The target is the Cupin 2 conserved barrel domain protein from Clostridium.

Target sequence: MQLVRISDHQVYSDDRFVKKDMINEEKALMFMLNLKPGQEIPPHTHGERGLIIYVVSGSGTLSVSNKTEKIAVGDAIYCSGNELFSMKNTSEGNLSCFASLTK

Starting binder sequence: GERELLIKGMKTMKEVAEKIGNEKVKKFYAKEYEEAKNMDLNELKSAFMGDHAKLSKEAEKIGSEELMKELAKIFKEAQKILF

Backbone model:
Amino acid sequence: MQLVRISDHQVYSDDRFVKKDMINEEKALMFMLNLKPGQEIPPHTHGERGLIIYVVSGSGTLSVSNKTEKIAVGDAIYCSGNELFSMKNTSEGNLSCFASLTK
Amino acid sequence: GERELLIKGMKTMKEVAEKIGNEKVKKFYAKEYEEAKNMDLNELKSAFMGDHAKLSKEAEKIGSEELMKELAKIFKEAQKILF
Repeated sequence: MQLVRISDHQVYSDDRFVKKDMINEEKALMFMLNLKPGQEIPPHTHGERGLIIYVVSGSGTLSVSNKTEKIAVGDAIYCSGNELFSMKNTSEGNLSCFASLTK
Repeated sequence: GERELLIKGMKTMKEVAEKIGNEKVKKFYAKEYEEAKNMDLNELKSAFMGDHAKLSKEAEKIGSEELMKELAKIFKEAQKILF
């Protein structure tokens, strides 16, 4: 069993978004995506792994392929590994998401 | 390994920035390359992704297909490491 405290991994940078690794297992990668206002994660794919995102705090926008959605605390999102994913903190506060790449 | 490949890509981005000829872009990427040497791997991955996206937009603005191809090549080489 591996226990992580999400609050220990809500770390931000003035220079760029933060990908904070938490658990790295063959079947599942678990990490935080932490964005100050205006920061973005550029479009990319994840190959064979599906992406699960849960908004821990804050709000912003998320794009999967041709669809853009507003996201806020409590929202959960899944996208397949071959879908083009991006995210931007379009709010005035910090955005923090739990993320997992699974097979 | 992974760190050396990403640092090599940051050096290529510095060189591309020099060819673009915008003084602010040139200074930013020179600074980013020097700072990359002291970043841990997770910070380096985030910096690589963000810096690559920004420089690709700059290359597109000047219409340089050659520079865009160079940038696409280094991203493809790094893709397995970034995730």

All structures here, and all judgments of whether a change helps, harms or preserves binding, are computed rather than measured.

## Variant 1: Glu43Asp

Glu43Asp ranks lower than the starting design, which remains the baseline. In the binder's third helix, Glu43 forms a salt bridge with the target's Arg16. Aspartate keeps the charge but is one carbon shorter, so reach may matter here. The variant cannot be placed reliably on the target, leaving its new contacts unknown.

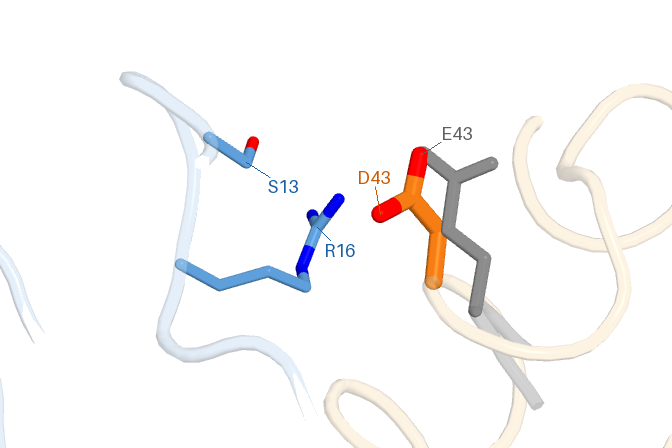
Glu43Asp near the target's Ser13 and Arg16, with the old side chain gray, the new one orange and target residues blue. Each close-up shows one of several predicted models, with close polar atoms joined by dashes; a bond that most other predictions lack is treated as absent in the text.

## Variant 2: Glu32Pro + Glu43Arg

Glu32Pro + Glu43Arg is expected to be a weaker binder. Both glutamates pair with the target's Arg16 in the baseline, and without them no dependable binding arrangement emerges. Proline could distort helix 2, while arginine could repel the very residue that Glu43 attracts.

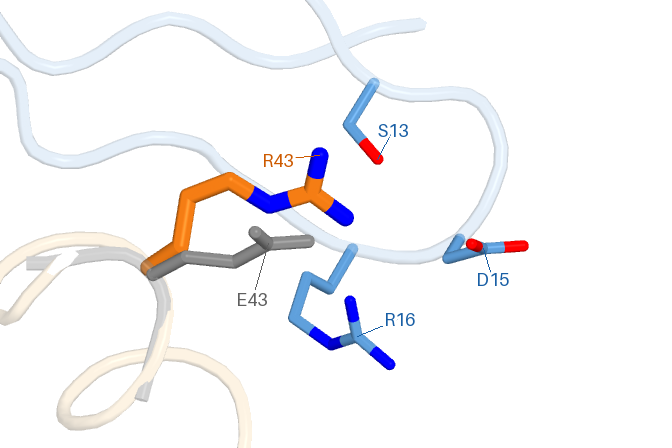
Glu43Arg, laid onto the earlier design's pose, beside the target's Ser13, Asp15 and Arg16.

## Variant 3: Ser46Gln + Met68Lys

With Ser46Gln + Met68Lys, the modelled interface deteriorates. The small Ser46 of helix 3 rests against the target's Arg16 and Phe17, whereas Met68 in helix 4 makes no lasting target contact. The variant's placement is uncertain. Glutamine may crowd the interface, or lysine may unsettle the binder's fold.

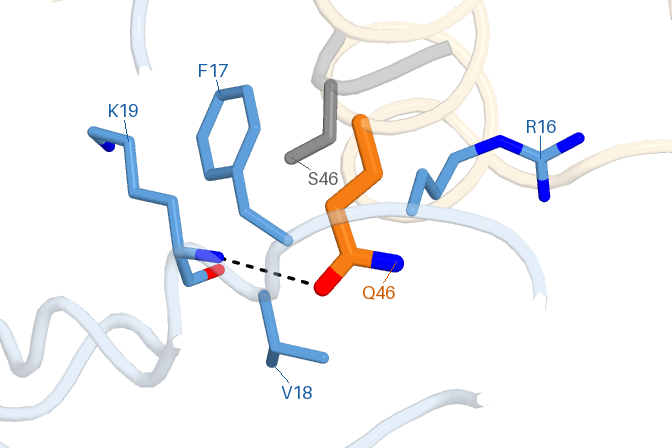
Ser46Gln beside the target's Arg16, Phe17, Val18 and Lys19.

## Variant 4: Gly50Val + Ala72Lys

Gly50Val + Ala72Lys ranks far higher and becomes the baseline. Gly50 in helix 3 has no stable target contact, but valine nestles against the target's Phe17 and Pro42. The binder's Phe83 also gains contact with the target's Lys19 and Leu101.

Position 72 in helix 4 stays out of contact. Valine filling a hydrophobic gap is therefore the likelier explanation, although neither substitution is tested alone.

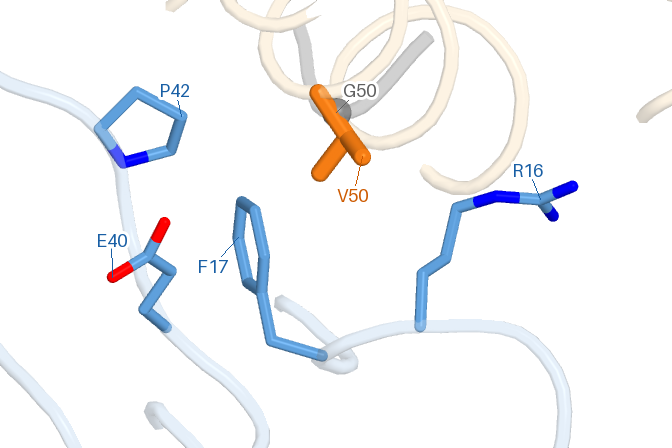
Gly50Val among the target's Arg16, Phe17, Glu40 and Pro42.

## Variant 5: Lys57Tyr

Lys57Tyr is expected to bind more weakly and is dropped. Lys57 in helix 3 only grazes the target's Glu40 in this baseline, and tyrosine finds no steady partner. Opposite charges attract even without close contact, which may explain the cost of losing lysine.

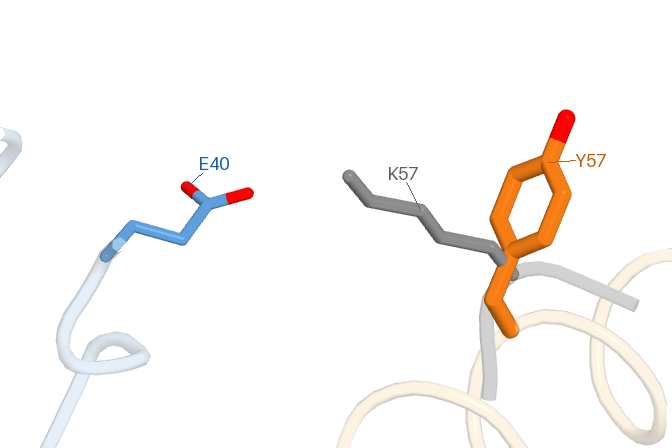
Lys57Tyr and the target's Glu40.

## Variant 6: Glu32Met

Glu32Met ranks about level with the baseline and is not carried forward. The salt bridge from helix 2 to the target's Arg16 gives way to a glancing contact. That bridge appears dispensable, perhaps because the binder's Glu43 pairs with the same arginine.

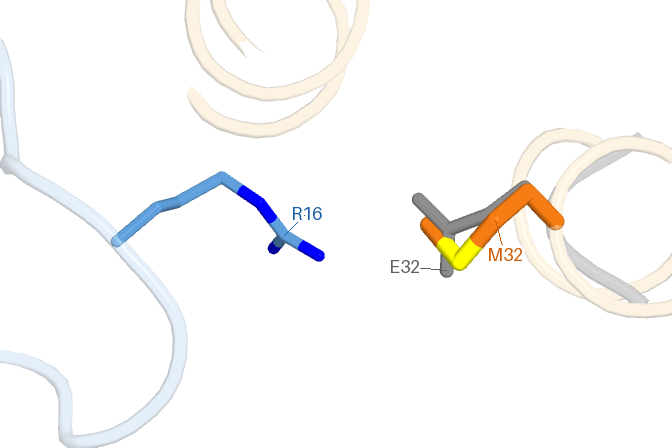
Glu32Met next to the target's Arg16.

## Variant 7: Met39Gln

The modelled interface deteriorates with Met39Gln. Either side chain in this binder loop merely brushes the target's Arg16, so the local contact does not explain the result. Elsewhere, the binder's Val50 gains contact with that arginine, but its Met49 loses the target's Pro42, and its Phe83 loses the target's Lys19 and Leu101. The more polar glutamine may shift how the binder sits.

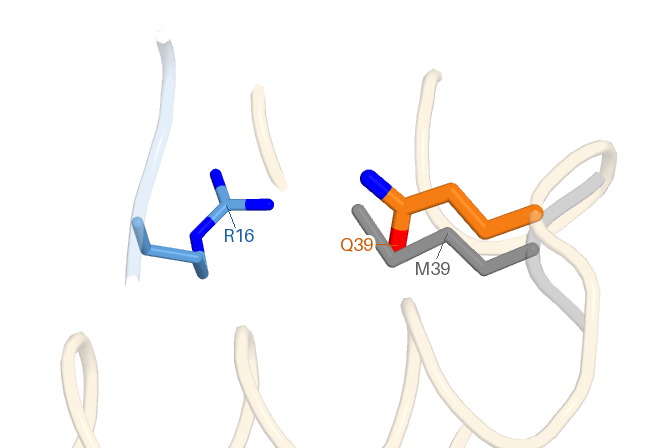
Met39Gln near the target's Arg16.

## Variant 8: Phe83Trp

Phe83Trp leaves predicted binding about unchanged, so phenylalanine stays. At the binder's C-terminus, Phe83 occupies a pocket lined by the target's Lys19, Phe31, His44, His46 and Leu101. Tryptophan keeps these contacts, reaches the target's Leu33 and Ile41, and hydrogen-bonds to His44. The pocket seems to accept a larger ring without rewarding it.

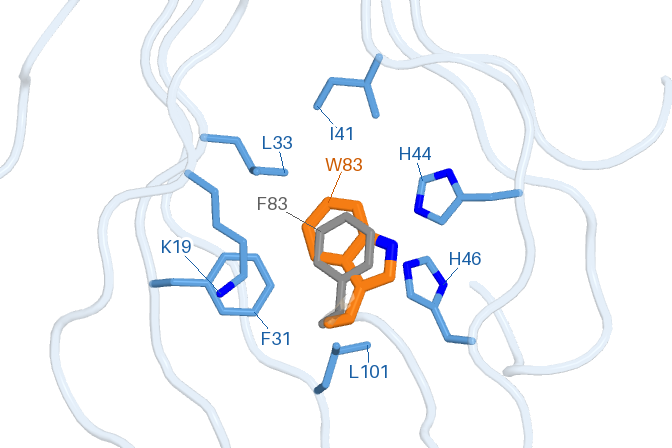
Phe83Trp among the target's Lys19, Phe31, Leu33, Ile41, His44, His46 and Leu101.

## Variant 9: Glu43Ala + Met49Ala

Glu43Ala + Met49Ala, both in helix 3, ranks lower. Ala43 removes an unfavorable approach to the target's Asp15 but also the salt bridge to Arg16. Met49 lies against the target's Pro42 and His44, while Ala49 meets Phe17 and Pro42 instead.

The binder's Asn42 also loses its hydrogen bond to the target's Asp21, and the binder's Val50 and Phe83 lose some packing. Shortening both side chains seems to loosen the wider interface.

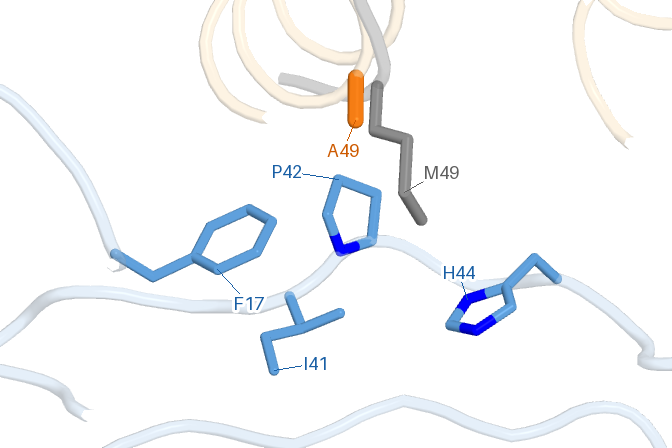
Met49Ala beside the target's Phe17, Ile41, Pro42 and His44.

## Variant 10: Glu32Gln + Ser46Glu

A weaker binder is expected from Glu32Gln + Ser46Glu. Gln32 gives up the salt bridge to the target's Arg16. Glu46 extends serine's contacts to the target's Val18 and Lys19, but trades a hydrogen bond to the Phe17 backbone for one to the Lys19 backbone. Since Glu32Met is tolerated, suspicion falls mainly on position 46.

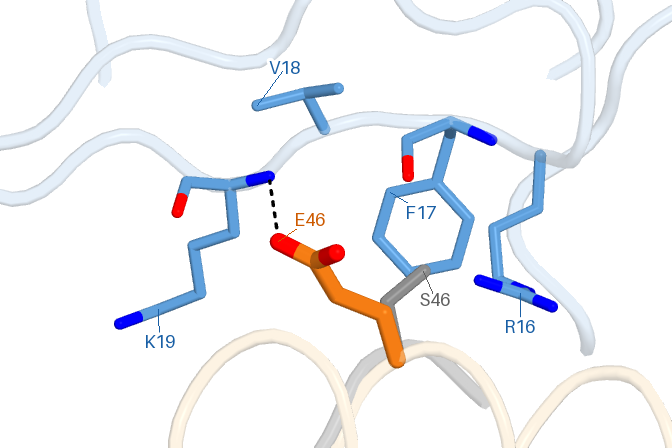
Ser46Glu alongside the target's Arg16, Phe17, Val18 and Lys19.

## Variant 11: Gln79Trp + Phe83Val

Gln79Trp + Phe83Val ranks about the same, and the baseline stands. Gln79 in helix 4 hydrogen-bonds to the target's Thr45. Tryptophan bonds to that residue's backbone and lies along Thr45, His46 and Gly47. Val83, meanwhile, retains only the target's His44 and His46 from the pocket. A gain at one position may offset a loss at the other.

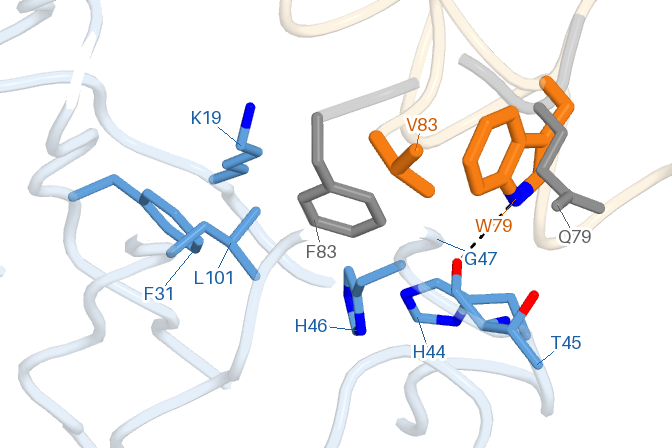
Phe83Val and Gln79Trp with target residues including Phe31, His44, Thr45, His46 and Gly47.

## Variant 12: Ala47Lys + Val50Ile

With Ala47Lys + Val50Ile, the modelled interface deteriorates sharply. Ala47 in helix 3 touches the target's Arg16, so lysine brings two positive charges together. Ile50 keeps valine's contacts and also reaches that arginine. The binder's Glu32 salt bridge and Asn42 hydrogen bond disappear, though its Gln79 gains a bond to the target's Thr45 backbone. Repulsion is a plausible cause, but crowding by isoleucine could contribute.

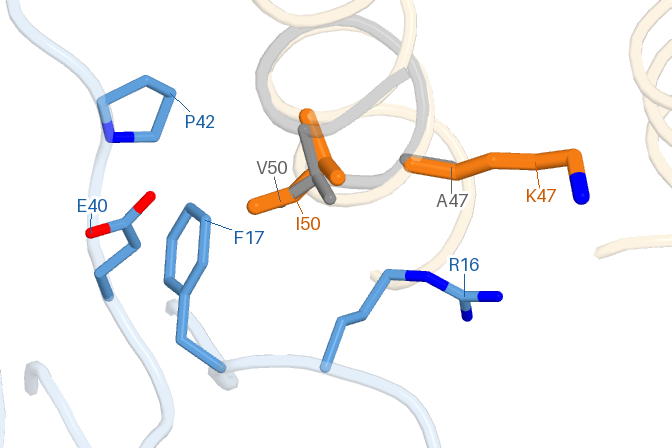
Val50Ile and Ala47Lys near the target's Arg16, Phe17, Glu40 and Pro42.

## Variant 13: Ile81Phe

Ile81Phe is expected to be a stronger binder and becomes the baseline. Neither side chain at this helix 4 position steadily touches the target, and the binder's Phe83 loses contact with the target's Leu101. The contacts offer no clear explanation. Phenylalanine might improve the binder's internal packing near its C-terminus.

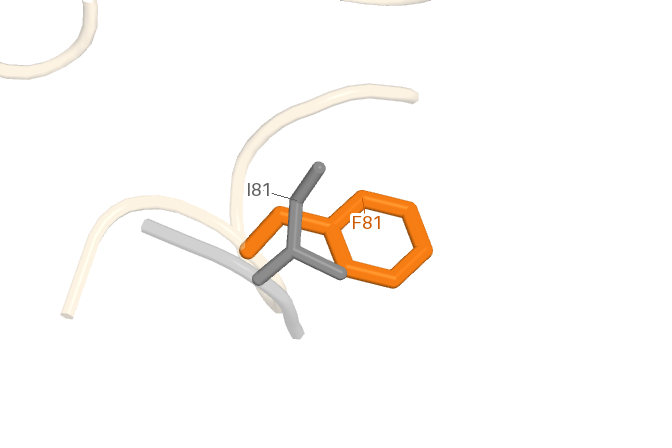
Ile81Phe, with no target residue close enough to be drawn.

## Variant 14: Ser46Asp + Phe83Ile

Ser46Asp + Phe83Ile ranks far lower. Like glutamate earlier, Asp46 hydrogen-bonds to the backbone of the target's Lys19 instead of Phe17. Ile83 keeps the target's His44 and His46 but loses Phe17, Lys19, Phe31, Leu33 and Ile41. The binder's Asn42 and Met49 shed contacts too. An underfilled pocket and a displaced hydrogen bond may both contribute.

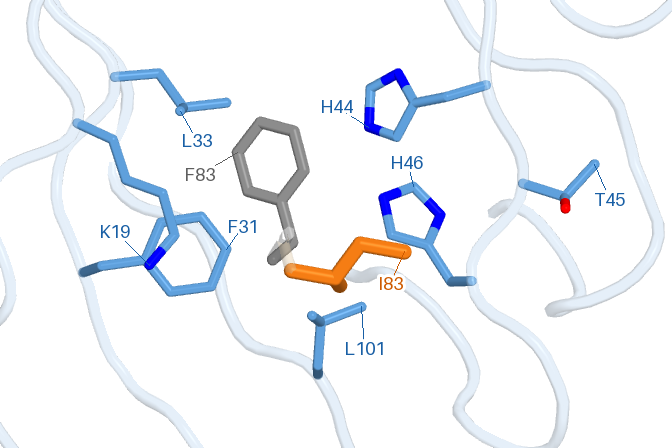
Phe83Ile with target residues including Lys19, Phe31, Leu33, His44 and His46.

## Variant 15: Glu32Phe + Phe83Thr

Much weaker binding is predicted for Glu32Phe + Phe83Thr. Small, polar Thr83 touches only the target's His46 and Leu101, leaving most of the pocket unused. Phe32 cannot form a salt bridge with the target's Arg16. That arginine also loses its links to the binder's Glu43 and Ser46, meeting Val50 and Asp51 instead. The emptied pocket probably matters, though this rearrangement may add to the cost.

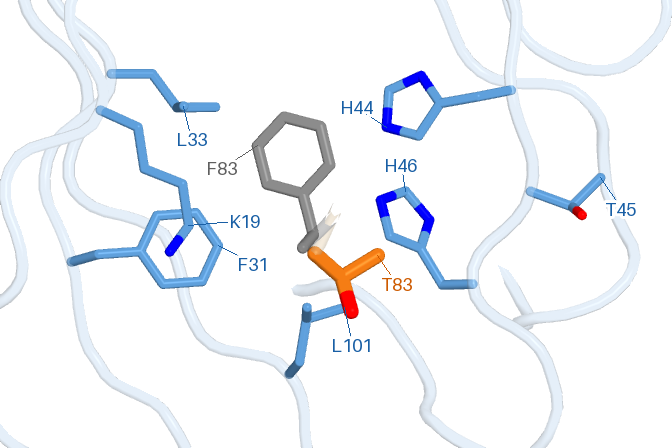
Phe83Thr with target residues including Phe31, His44, His46 and Leu101.

## Variant 16: Ser46Tyr + Gln79Arg

Ser46Tyr + Gln79Arg ranks far below the baseline. It replaces the binder's hydrogen-bond partners for the target's Phe17 backbone and Thr45, and the resulting complex cannot be modelled with confidence. Tyrosine may be too bulky for serine's place, but the effect of arginine cannot be separated out.

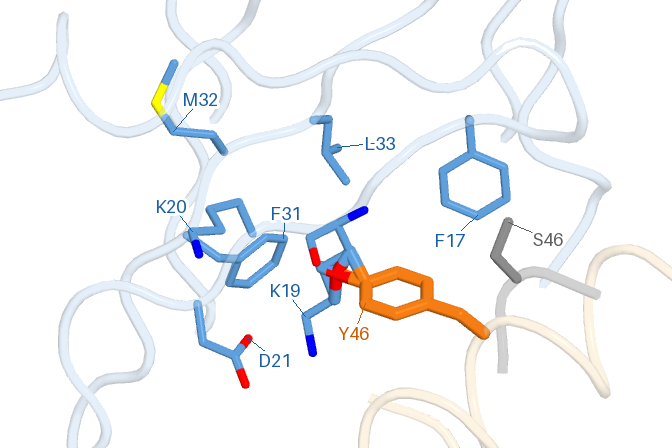
Ser46Tyr with target residues including Phe17, Lys19, Asp21, Phe31 and Leu33.

## Variant 17: Glu43Ile + Ala47Glu

Glu43Ile + Ala47Glu is expected to be a far weaker binder. Both original residues meet the target's Arg16, Glu43 through a salt bridge and Ala47 through packing. The variant has no trustworthy docking position, which suggests that an acid one helical turn along cannot simply stand in for Glu43.

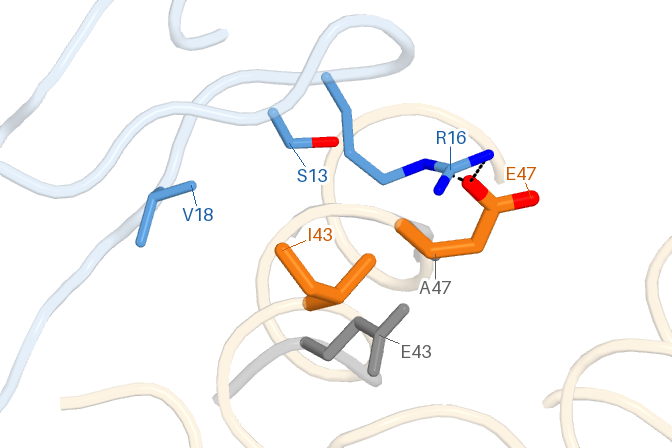
Glu43Ile and Ala47Glu near the target's Ser13, Arg16 and Val18.

## Variant 18: Ala53Ser + Gln79Glu

The modelled interface improves with Ala53Ser + Gln79Glu, and both join the baseline. Ser53 in helix 3 rests on the target's Pro42, just as alanine does. Glu79 keeps glutamine's hydrogen bond to the target's Thr45, adds one to its backbone and packs against it. That closer fit is the likelier source of the gain, although serine may share the credit.

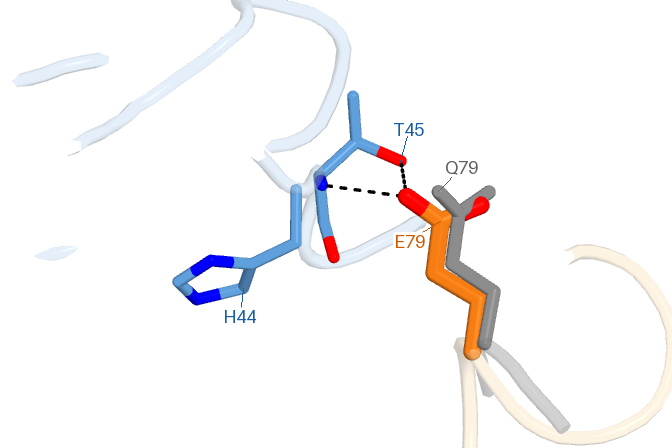
Gln79Glu beside the target's His44 and Thr45.

## Variant 19: Asp51Tyr + Leu67Phe

Asp51Tyr + Leu67Phe ranks roughly equal to the baseline and is not kept. Asp51 in helix 3 has no lasting target contact, whereas tyrosine hydrogen-bonds to the target's Arg16. The binder's Glu32 loses its salt bridge to that arginine, so the effects may cancel. Position 67 in helix 4 stays off the interface.

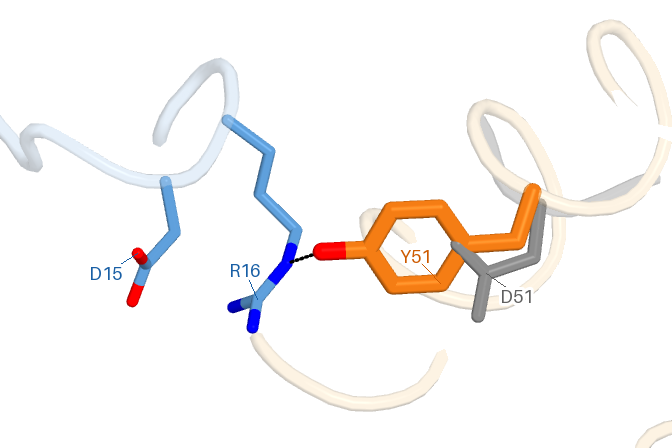
Asp51Tyr near the target's Asp15 and Arg16.

## What this target wants

The best design is variant 18, which carries Gly50Val + Ala53Ser + Ala72Lys + Gln79Glu + Ile81Phe. It ranks far higher than the start, and its interface is predicted with confidence.

Final binder sequence: GERELLIKGMKTMKEVAEKIGNEKVKKFYAKEYEEAKNMDLNELKSAFMVDHSKLSKEAEKIGSEELMKELKKIFKEAEKFLF

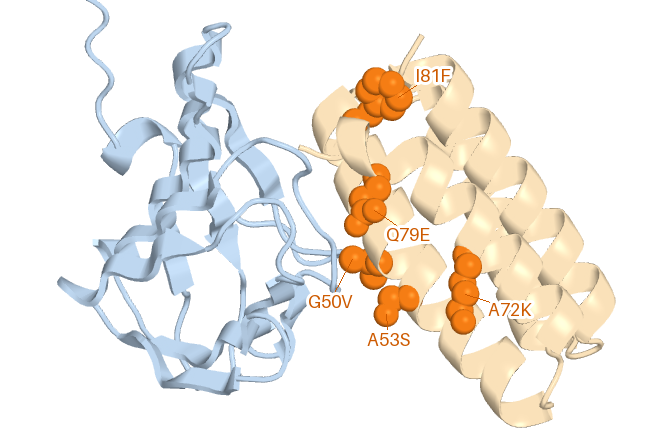
The final complex, with the target pale blue, the binder pale orange and side chains that differ from the start as orange spheres.

Along the binder's helix 3, the predictions favor hydrophobic Met49 and Val50 and a small residue at 53, together covering the target's Phe17, Pro42 and His44. They also favor a small serine at binder position 46, bonded to the target's Phe17 backbone. Every variant replacing it ranks lower, though each carries a second substitution.

Around the target's Arg16, the preferred binder has glutamate at 43 and alanine at 47, while Glu32 is more negotiable. The binder's Asn42 hydrogen-bonds to the target's Lys19 and Asp21, and its Glu79 to the target's Thr45. Binder position 83 suits a large aromatic ring, phenylalanine or tryptophan, in the pocket around the target's Phe31, His44 and His46. The binder's Met39 and Phe81 are favored despite little or no direct contact.

The predictions argue against shortening or removing the acid at binder position 43, placing positive charge beside the target's Arg16, enlarging the binder's Ser46 or swapping its Lys57 for tyrosine. They also discourage a smaller side chain at 83, which holds its rank only where valine is paired with Trp79.